Changing an antibody Fv against a Turicibacter acetyltransferase

The target is a GNAT family acetyltransferase from Turicibacter.

Target sequence: MLQVVNIKQSPIGTEKAIQYIQNVWNHQNQVSQFYDEICHLSLAGDSLNDFYVLVNDEKIIGCCGLIKNDVLKKADRYPWITSLYIDEVYRGRNYGQLLMNHVIHRAQLLGYPKVYLTTGKTDYYRRHGWRELESDLNEKTNKIYYKKLTEQR

Starting Fv, numbered sequentially along each chain: VH: QVQLQQSGAELAKPGASVNLSCKASGYTFDFPIDHWVKQRPGQGLEWIGYIWDSFDFTSYNQQFKDKATLTADKSSSTAYMQLSRLTYEDSSVYYCARDAFDRKISYFLMRVWGTGTTVTVSS VL: DVLMTQIPLSLPVSLGDQASISCRSSQNLVQSSGNTYLEWYLQKPGQSPKLLIYKVSNRLSGVPDRFSGSGSGTDFTLKISRVEAEDLGVYYCFQSKGLIKTFGSGTKLEIK

Modelled complex:
Amino acid sequence: MLQVVNIKQSPIGTEKAIQYIQNVWNHQNQVSQFYDEICHLSLAGDSLNDFYVLVNDEKIIGCCGLIKNDVLKKADRYPWITSLYIDEVYRGRNYGQLLMNHVIHRAQLLGYPKVYLTTGKTDYYRRHGWRELESDLNEKTNKIYYKKLTEQR
Amino acid sequence: QVQLQQSGAELAKPGASVNLSCKASGYTFDFPIDHWVKQRPGQGLEWIGYIWDSFDFTSYNQQFKDKATLTADKSSSTAYMQLSRLTYEDSSVYYCARDAFDRKISYFLMRVWGTGTTVTVSS
Amino acid sequence: DVLMTQIPLSLPVSLGDQASISCRSSQNLVQSSGNTYLEWYLQKPGQSPKLLIYKVSNRLSGVPDRFSGSGSGTDFTLKISRVEAEDLGVYYCFQSKGLIKTFGSGTKLEIK
Repeated sequence: MLQVVNIKQSPIGTEKAIQYIQNVWNHQNQVSQFYDEICHLSLAGDSLNDFYVLVNDEKIIGCCGLIKNDVLKKADRYPWITSLYIDEVYRGRNYGQLLMNHVIHRAQLLGYPKVYLTTGKTDYYRRHGWRELESDLNEKTNKIYYKKLTEQR
Repeated sequence: QVQLQQSGAELAKPGASVNLSCKASGYTFDFPIDHWVKQRPGQGLEWIGYIWDSFDFTSYNQQFKDKATLTADKSSSTAYMQLSRLTYEDSSVYYCARDAFDRKISYFLMRVWGTGTTVTVSS
Repeated sequence: DVLMTQIPLSLPVSLGDQASISCRSSQNLVQSSGNTYLEWYLQKPGQSPKLLIYKVSNRLSGVPDRFSGSGSGTDFTLKISRVEAEDLGVYYCFQSKGLIKTFGSGTKLEIK
């Protein structure tokens, strides 16, 4: 059974969900302490900073985060989709879009007018209704994209 | 270069409250974490808590949950700590310290410390 | 809360001696990712604390190589291979595994 769940409601336990996401950050050479702290904060808080896992038959196969601020971004742009990852053997099945749609819907329910992300996959996001914004990363391959959200219930 | 400027010494009576401030100046990171630390004369360091203002979040040592309240003013780069219901045991030096994220090592480093604010509680 | 215990509380030395300071936590400090956020600080008389070692064994830039950190899980050690006068003061370990951070009790390094 395929489902997207908040790490707080993971059917295999919160600890295993956190470990999965932390391993993604380590493999991606991301700012791991920043995300380790946000992950703990998400368990203690009840606000924007959420992490989700994609579960298939009690196995975590992907993750995504929706956080107020990213360590590499200006504070006046929020919320951010971060840490999008699908296990390699499950790629190419639109599972990434499933996670993305879940967190976009979450941002809509919270009343945010926009949602942001950073990616090097520019063609994909342009074709899926994302608009490019000036990059704050000083990286020639990564761009900031945003998507306007409609208040549709 | 970041510097932390702490408010001046406080003299208060038992039962009162005091407000301490910690203003950052110079270059600042976008998402700093500000810690508060207590040190009684001749004693060790006690972590009180932190405020991560960009996430509207505070964390407290259990011993200080009913003693300290941490806030921040985003526009002035100033962190605040209120100490309430003061007793003689609250007489201490109080430090603020800023965690600054270092991208080279992927780590928050409490590199910047204020010089401390002395609080004296006496009748 | 994670309790951090340091041994000894006071460590008298002669200049040039090797010094060894132990820090023990009440809980395993290893994150689910395998990271261990354990730090060492020095507070010299009349000064604010200064960070020396992060992530168990990494020296901050500018810290002399006579300082070394080691350990894992619950047991950690700071060693000073040849104590100099500038090394005197109080050493604290510090854990930041979760949202509640904890300093150790402190070890005063002083001249015999």

All structures and rankings here are computed predictions, and none has been checked by experiment.

1. Q: What do VH D30N and S106K do? A: The mutant ranks about the same, so the starting design remains the parent sequence. VH position 30 has no lasting target contact as either Asp or Asn. In CDR-H3, VH Lys106 rests on target Ser32 and forms a backbone hydrogen bond with target Gln33, both of which serine only grazed. VH Phe101 loses target Val31, however, so the gains may be offset.

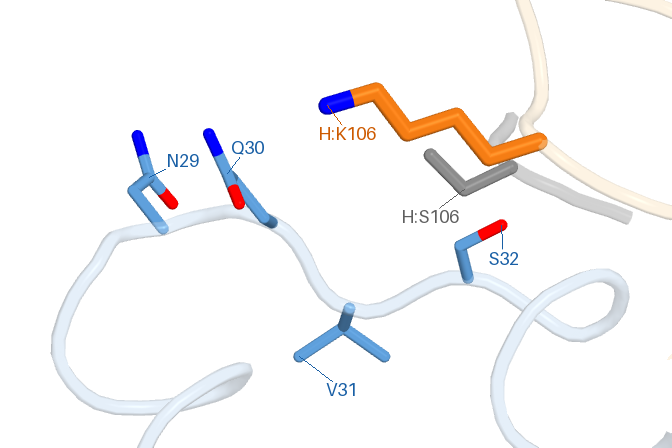
VH S106K near target Gln30, Val31 and Ser32, with the old side chain in gray, the new one in orange and target residues in blue. Here and below, any dashes link polar atoms that lie close in one sampled model; the description keeps to bonds found in a majority of the models.

2. Q: How do VH F55Y and R103K fare with VL S33D? A: They rank far worse and are dropped. In the parent sequence, VH Phe55 lies against target Phe34, Ile38 and Asn69, VH Arg103 skims target Val71 and Leu72, and the VL Ser33 backbone hydrogen-bonds to target Gln22 and Asn26. The mutant has no reliable predicted binding mode, so contacts cannot show which change is responsible.

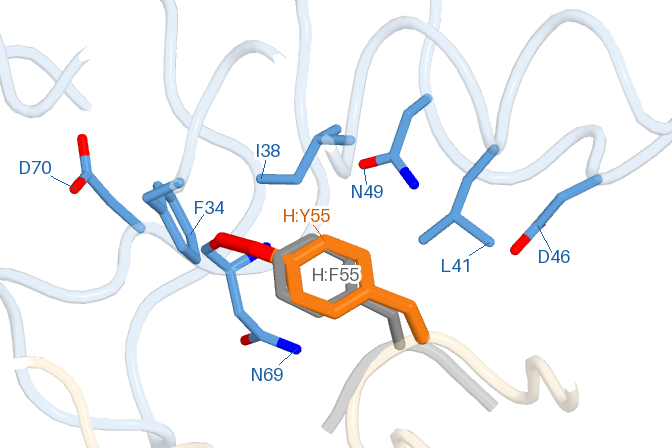
VH F55Y among target Phe34, Ile38, Leu41, Asn49 and Asn69.

3. Q: What about VH F31Y and F55Q with VL S32A? A: This mutant ranks better and becomes the parent sequence. In CDR-H2, VH Gln55 gives up much of the phenylalanine's packing but keeps target Ile38, and hydrogen-bonds to target Asn49 and the Asn69 backbone. An amide can both donate and accept hydrogen bonds, which plausibly suits this partly polar patch. VH Tyr31 still covers target Asn69, Val71 and Ala75, while VL Ala32 shifts its backbone hydrogen bond from target Gln19 to Gln22. The three changes share the credit.

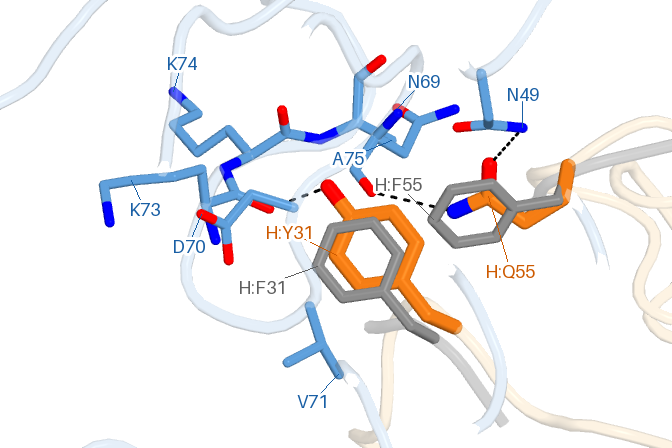
VH F55Q and F31Y beside target Asn49, Asn69, Val71, Lys73 and Ala75.

4. Q: Where do VH Y31V and R103W plus VL Y37H land? A: The calculation disfavors them, and the parent sequence stays. VH Val31 only brushes target Val71, where tyrosine spanned the surrounding loop. VH Trp103 keeps touching target Leu72 but lacks arginine's hydrogen bond to its backbone. VL His37 still hydrogen-bonds to target Asp36, yet no longer packs against it or bonds to the target Gln33 backbone. Each change sheds something, so the cost may be spread among them.

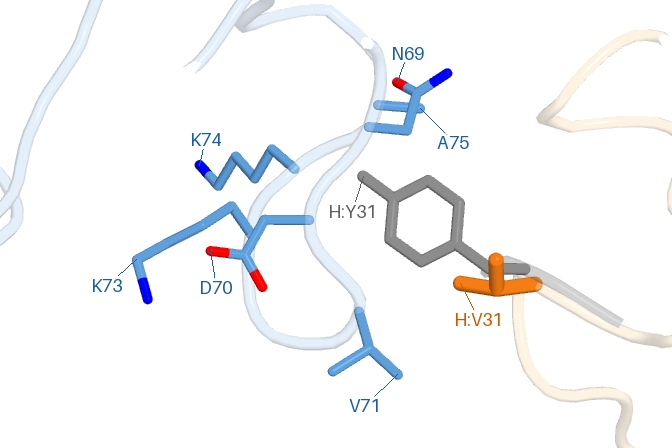
VH Y31V facing target Asn69, Val71, Lys73 and Ala75.

5. Q: How does CDR-L3 respond to VL G98L and L99F? A: The pair is computed to be strongly unfavorable and is discarded. VL Gly98 lay at the edge of target Glu37 and His40, whereas Leu98 finds no stable partner. VL Phe99 meets target His40 and Leu41 just as leucine did. Nearby, VL Ala32 and Tyr37 lose hydrogen bonds to the target, suggesting that the extra bulk shifts the light chain against this helix.

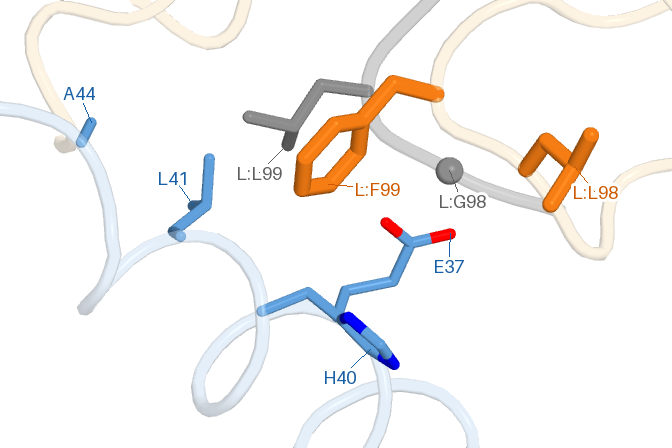
VL L99F and G98L alongside target Glu37, His40, Leu41 and Ala44.

6. Q: What happens with VH I33R and D99S? A: The calculation favors this mutant, which becomes the parent sequence. VH Ile33 in CDR-H1 had no regular target contact, but Arg33 forms a salt bridge with target Glu37, already the partner of VL Lys101. VL Ser96 also gains hydrogen bonds to target Gln33. VH position 99 stays off the target, though removing its negative charge might leave the arginine freer to pair with the glutamate. The salt bridge is the likeliest explanation, but neither change is tested alone.

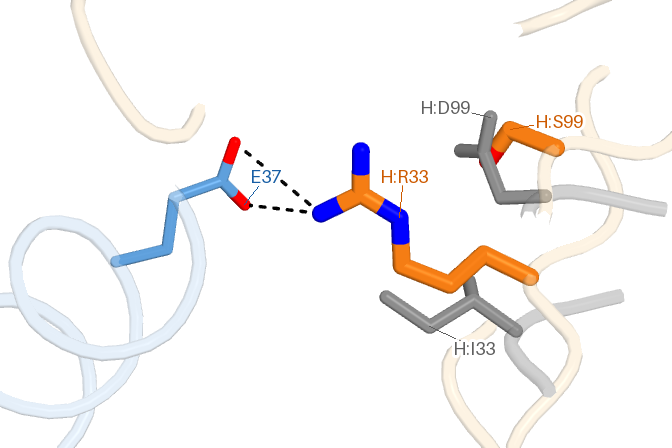
VH I33R and D99S with target Glu37.

7. Q: What is the effect of VL Q31A and L60F? A: The ranking is essentially unchanged, and neither is kept. VL Ala31 cannot make glutamine's hydrogen bond to target Gln22, but VL Ala32 and Ser33 pick up bonds to target Gln22, Asn26 and Asp36. CDR-L1 seems able to compensate. VL position 60 remains away from the interface.

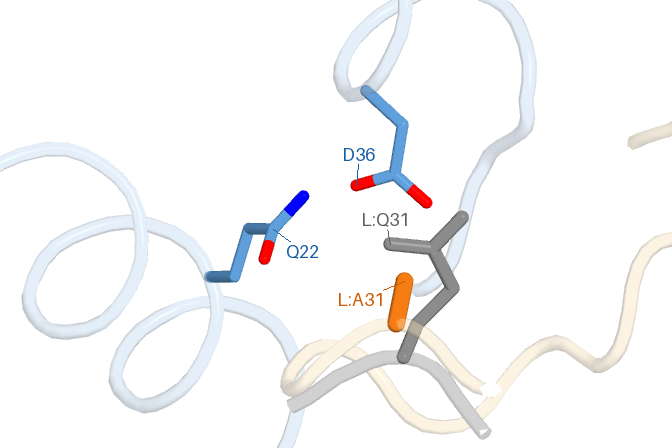
VL Q31A near target Gln22 and Asp36.

8. Q: How does VH W52R combine with VL S33M and Y37K? A: The mutant ranks far worse and is set aside. In the parent sequence, VH Trp52 lies across target Phe34, Glu37, Ile38 and Leu41, VL Ser33 touches target Val31, and VL Tyr37 grips target Gln33 and Asp36. No trustworthy complex is predicted afterward. Trading both aromatic rings for flexible, charged side chains could be costly, although the methionine may also contribute.

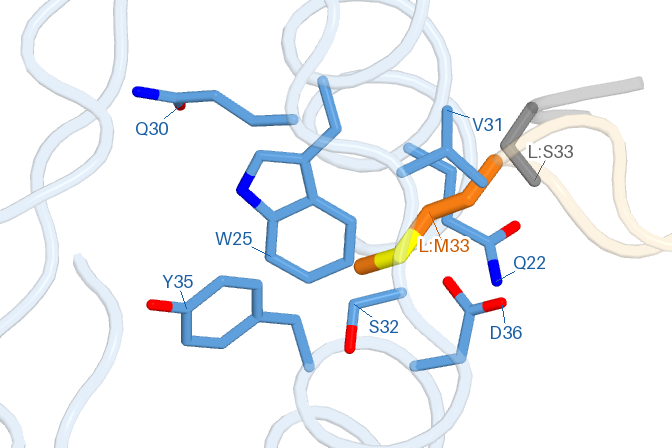
VL S33M, overlaid on the parent sequence's pose, near target Gln22, Trp25, Val31 and Asp36.

9. Q: What comes of VH F57L and VL L99V? A: The calculation is indifferent, so the parent sequence stands. VH Leu57 keeps phenylalanine's contact with target Leu41 and adds Ile38. VL Val99 lets go of target His40 while holding Glu37 and Leu41. Both positions apparently tolerate a smaller hydrophobic side chain around target Leu41.

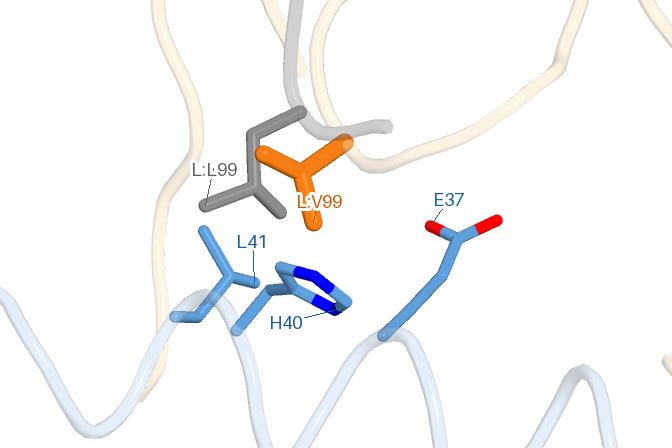
VL L99V next to target Glu37, His40 and Leu41.

10. Q: How about VH W52L and R103Y with VL Q31H? A: They are strongly disfavored and go no further. The changes remove VH Trp52 from the patch around target Phe34, VH Arg103 from its hydrogen bonds to the target Val71 and Leu72 backbone, and VL Gln31 from target Gln22. The mutant's placement is too uncertain to read new contacts. Leucine may be too small to replace the indole ring, but that change is not isolated.

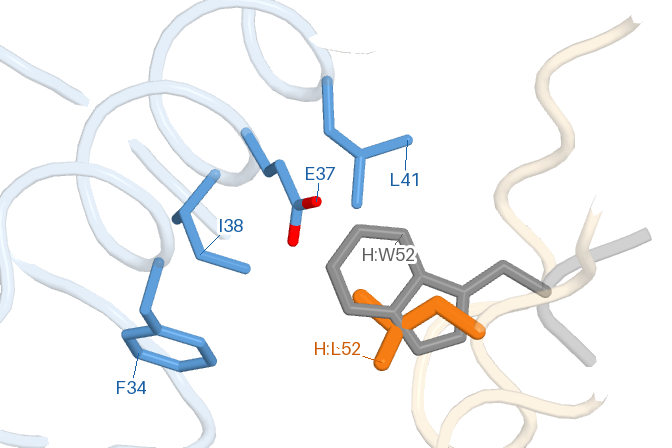
VH W52L against target Phe34, Glu37, Ile38 and Leu41.

11. Q: What follows from VH Y107D with VL Q31A and S96N? A: The set is computed to be favorable and gives the new parent sequence. VH Asp107 largely withdraws from target Gln33, on which tyrosine rested, while VL Asn96 keeps the kinds of hydrogen bonds serine made to it. VL Ala31 trades the bond to target Gln22 for packing on Asp36. Farther away, VH Tyr31 gains hydrogen bonds to the target Lys73 and Ala75 backbone, and VH Trp52 moves from target Glu37 and Ile38 toward Val71. The local contacts explain little, so the benefit may come from this broader resettling.

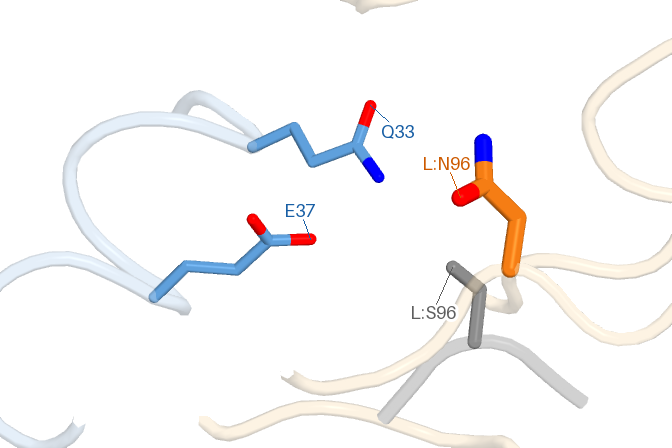
VL S96N beside target Gln33 and Glu37.

12. Q: What do VH Q55F and D107F do alongside VL N96S? A: The mutant ranks far worse, and the parent sequence is retained. VH Phe55 packs against target Phe34, Ile38 and Leu41 but forfeits glutamine's hydrogen bonds to Asn49 and Asn69. VH Phe107 puts a ring back on target Gln33, while VL Ser96 loses its bonds to that residue. Added hydrophobic contact seems not to make up for the lost polar pairing.

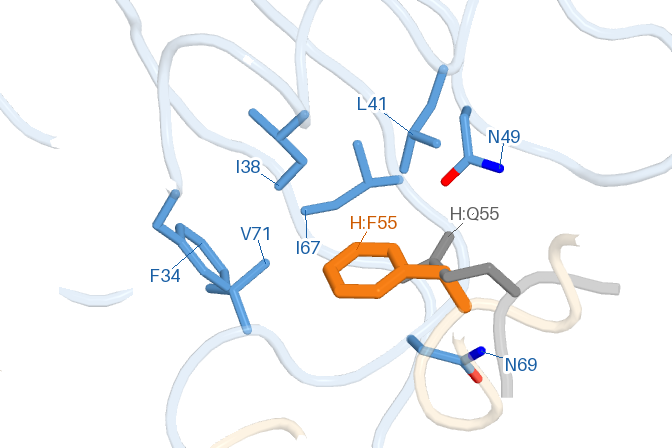
VH Q55F amid target Phe34, Ile38, Leu41, Asn49 and Asn69.

13. Q: How are VH Q55D, D107K and F108K received? A: They are computed to be highly unfavorable and are not kept, and no dependable pose emerges. Aspartate lacks the donor group of VH Gln55, the partner of target Asn49 and Asn69. Lysine cannot copy the flat ring of VH Phe108 against target Gln33 and Phe34. Either could matter, as could the charge reversal at VH position 107, which had only grazed the target.

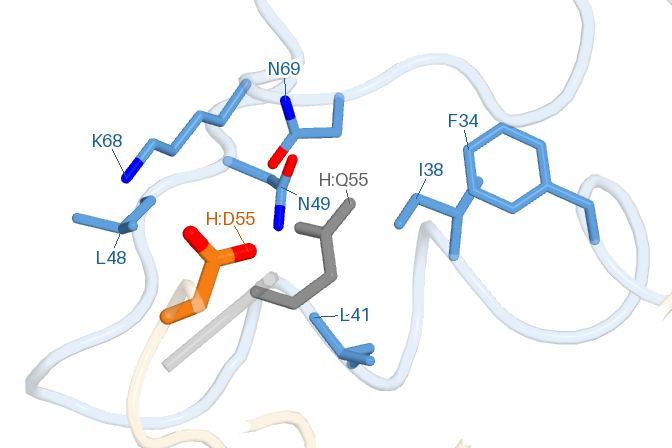
VH Q55D, overlaid on the parent sequence's pose, near target Phe34, Ile38, Asn49, Lys68 and Asn69.

14. Q: What do VL A31N and A32S do in CDR-L1? A: This pair ranks worse, leaving the parent sequence in place. VL Ser32 adds a hydrogen bond to target Gln22, but VL Asn31 hardly meets target Asp36, against which alanine packed. VL Ser33 and Tyr37 also loosen their hold on that aspartate. The close fit there may be worth more than the new bond.

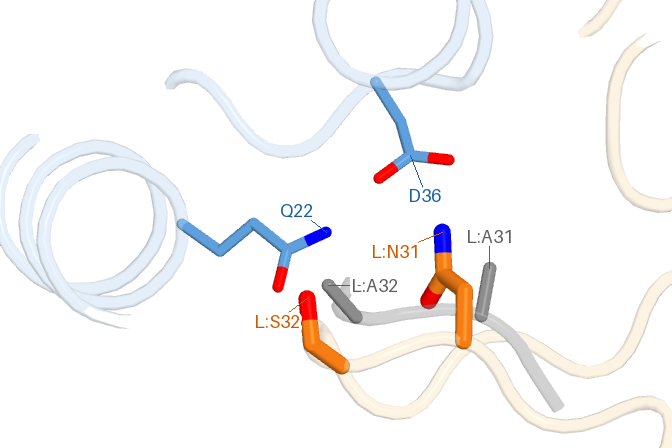
VL A32S and A31N by target Gln22 and Asp36.

15. Q: How do VL Y37D and N96S compare with the parent sequence? A: They are disfavored by the calculation and dropped. VL Tyr37 hydrogen-bonded to target Asp36 and the Gln33 backbone. VL Asp37 loses those bonds and places a negative charge beside target Asp36, where repulsion is likely. VL Ser96 still bonds to target Gln33, but no longer through its own backbone.

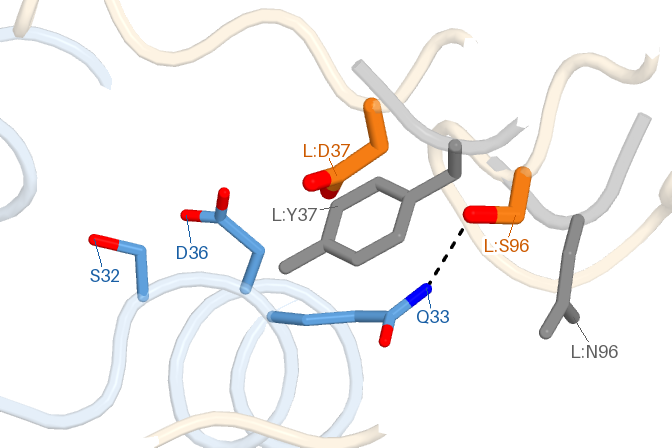
VL Y37D and N96S around target Ser32, Gln33 and Asp36.

16. Q: What results from VH R103P and L109G with VL K97T? A: The mutant ranks far worse and is not adopted, with no convincing complex predicted. Only VH Arg103 had engaged the target, bonding to the Val71 backbone and lying on Leu72. Proline cannot supply those side-chain interactions, and together with the glycine it might reshape CDR-H3, though the cause remains uncertain.

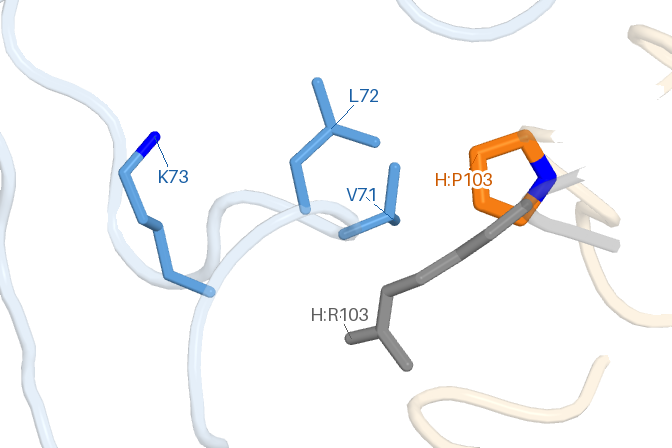
VH R103P, overlaid on the parent sequence's pose, near target Val71, Leu72 and Lys73.

The best design is mutant 11, which ranks far better than the start and has a confidently predicted interface. It carries VH F31Y, I33R, F55Q, D99S and Y107D, plus VL Q31A, S32A and S96N.

Final sequence: VH: QVQLQQSGAELAKPGASVNLSCKASGYTFDYPRDHWVKQRPGQGLEWIGYIWDSQDFTSYNQQFKDKATLTADKSSSTAYMQLSRLTYEDSSVYYCARSAFDRKISDFLMRVWGTGTTVTVSS VL: DVLMTQIPLSLPVSLGDQASISCRSSQNLVAASGNTYLEWYLQKPGQSPKLLIYKVSNRLSGVPDRFSGSGSGTDFTLKISRVEAEDLGVYYCFQNKGLIKTFGSGTKLEIK

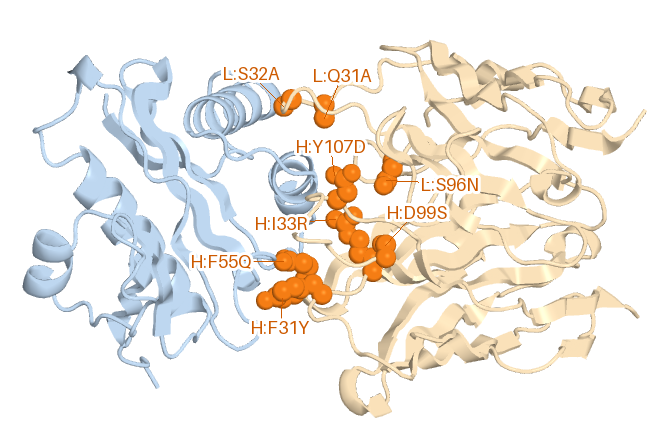
The whole final complex, with the target in pale blue, the binder in pale orange and side chains that differ from the start as orange spheres.

For this target, the predictions favor matching each part of the helix from Gln33 to Leu41. Its Glu37 takes positive partners, VH Arg33 and VL Lys101. Its Gln33 and Asp36 take neutral hydrogen-bonding groups, VL Tyr37, Asn96 and Ser33, with small alanines at VL 31 and 32. Its Phe34 takes the aromatic rings of VH Trp52 and Phe108, while Leu41 accepts moderate hydrophobic side chains at VH 57 and VL 99.

Along the target's Asn69 to Ala75 stretch, the predictions favor side chains that bond to the backbone: VH Tyr31, VH Arg103 and the amide of VH Gln55, which also reaches target Asn49.

They argue against an acid beside target Asp36, added bulk at VL 98 and 99 together, and giving up the aromatic rings at VH 31, 52 and 108 or VL 37. Every mutant combines several changes, so these preferences for single positions remain inferences.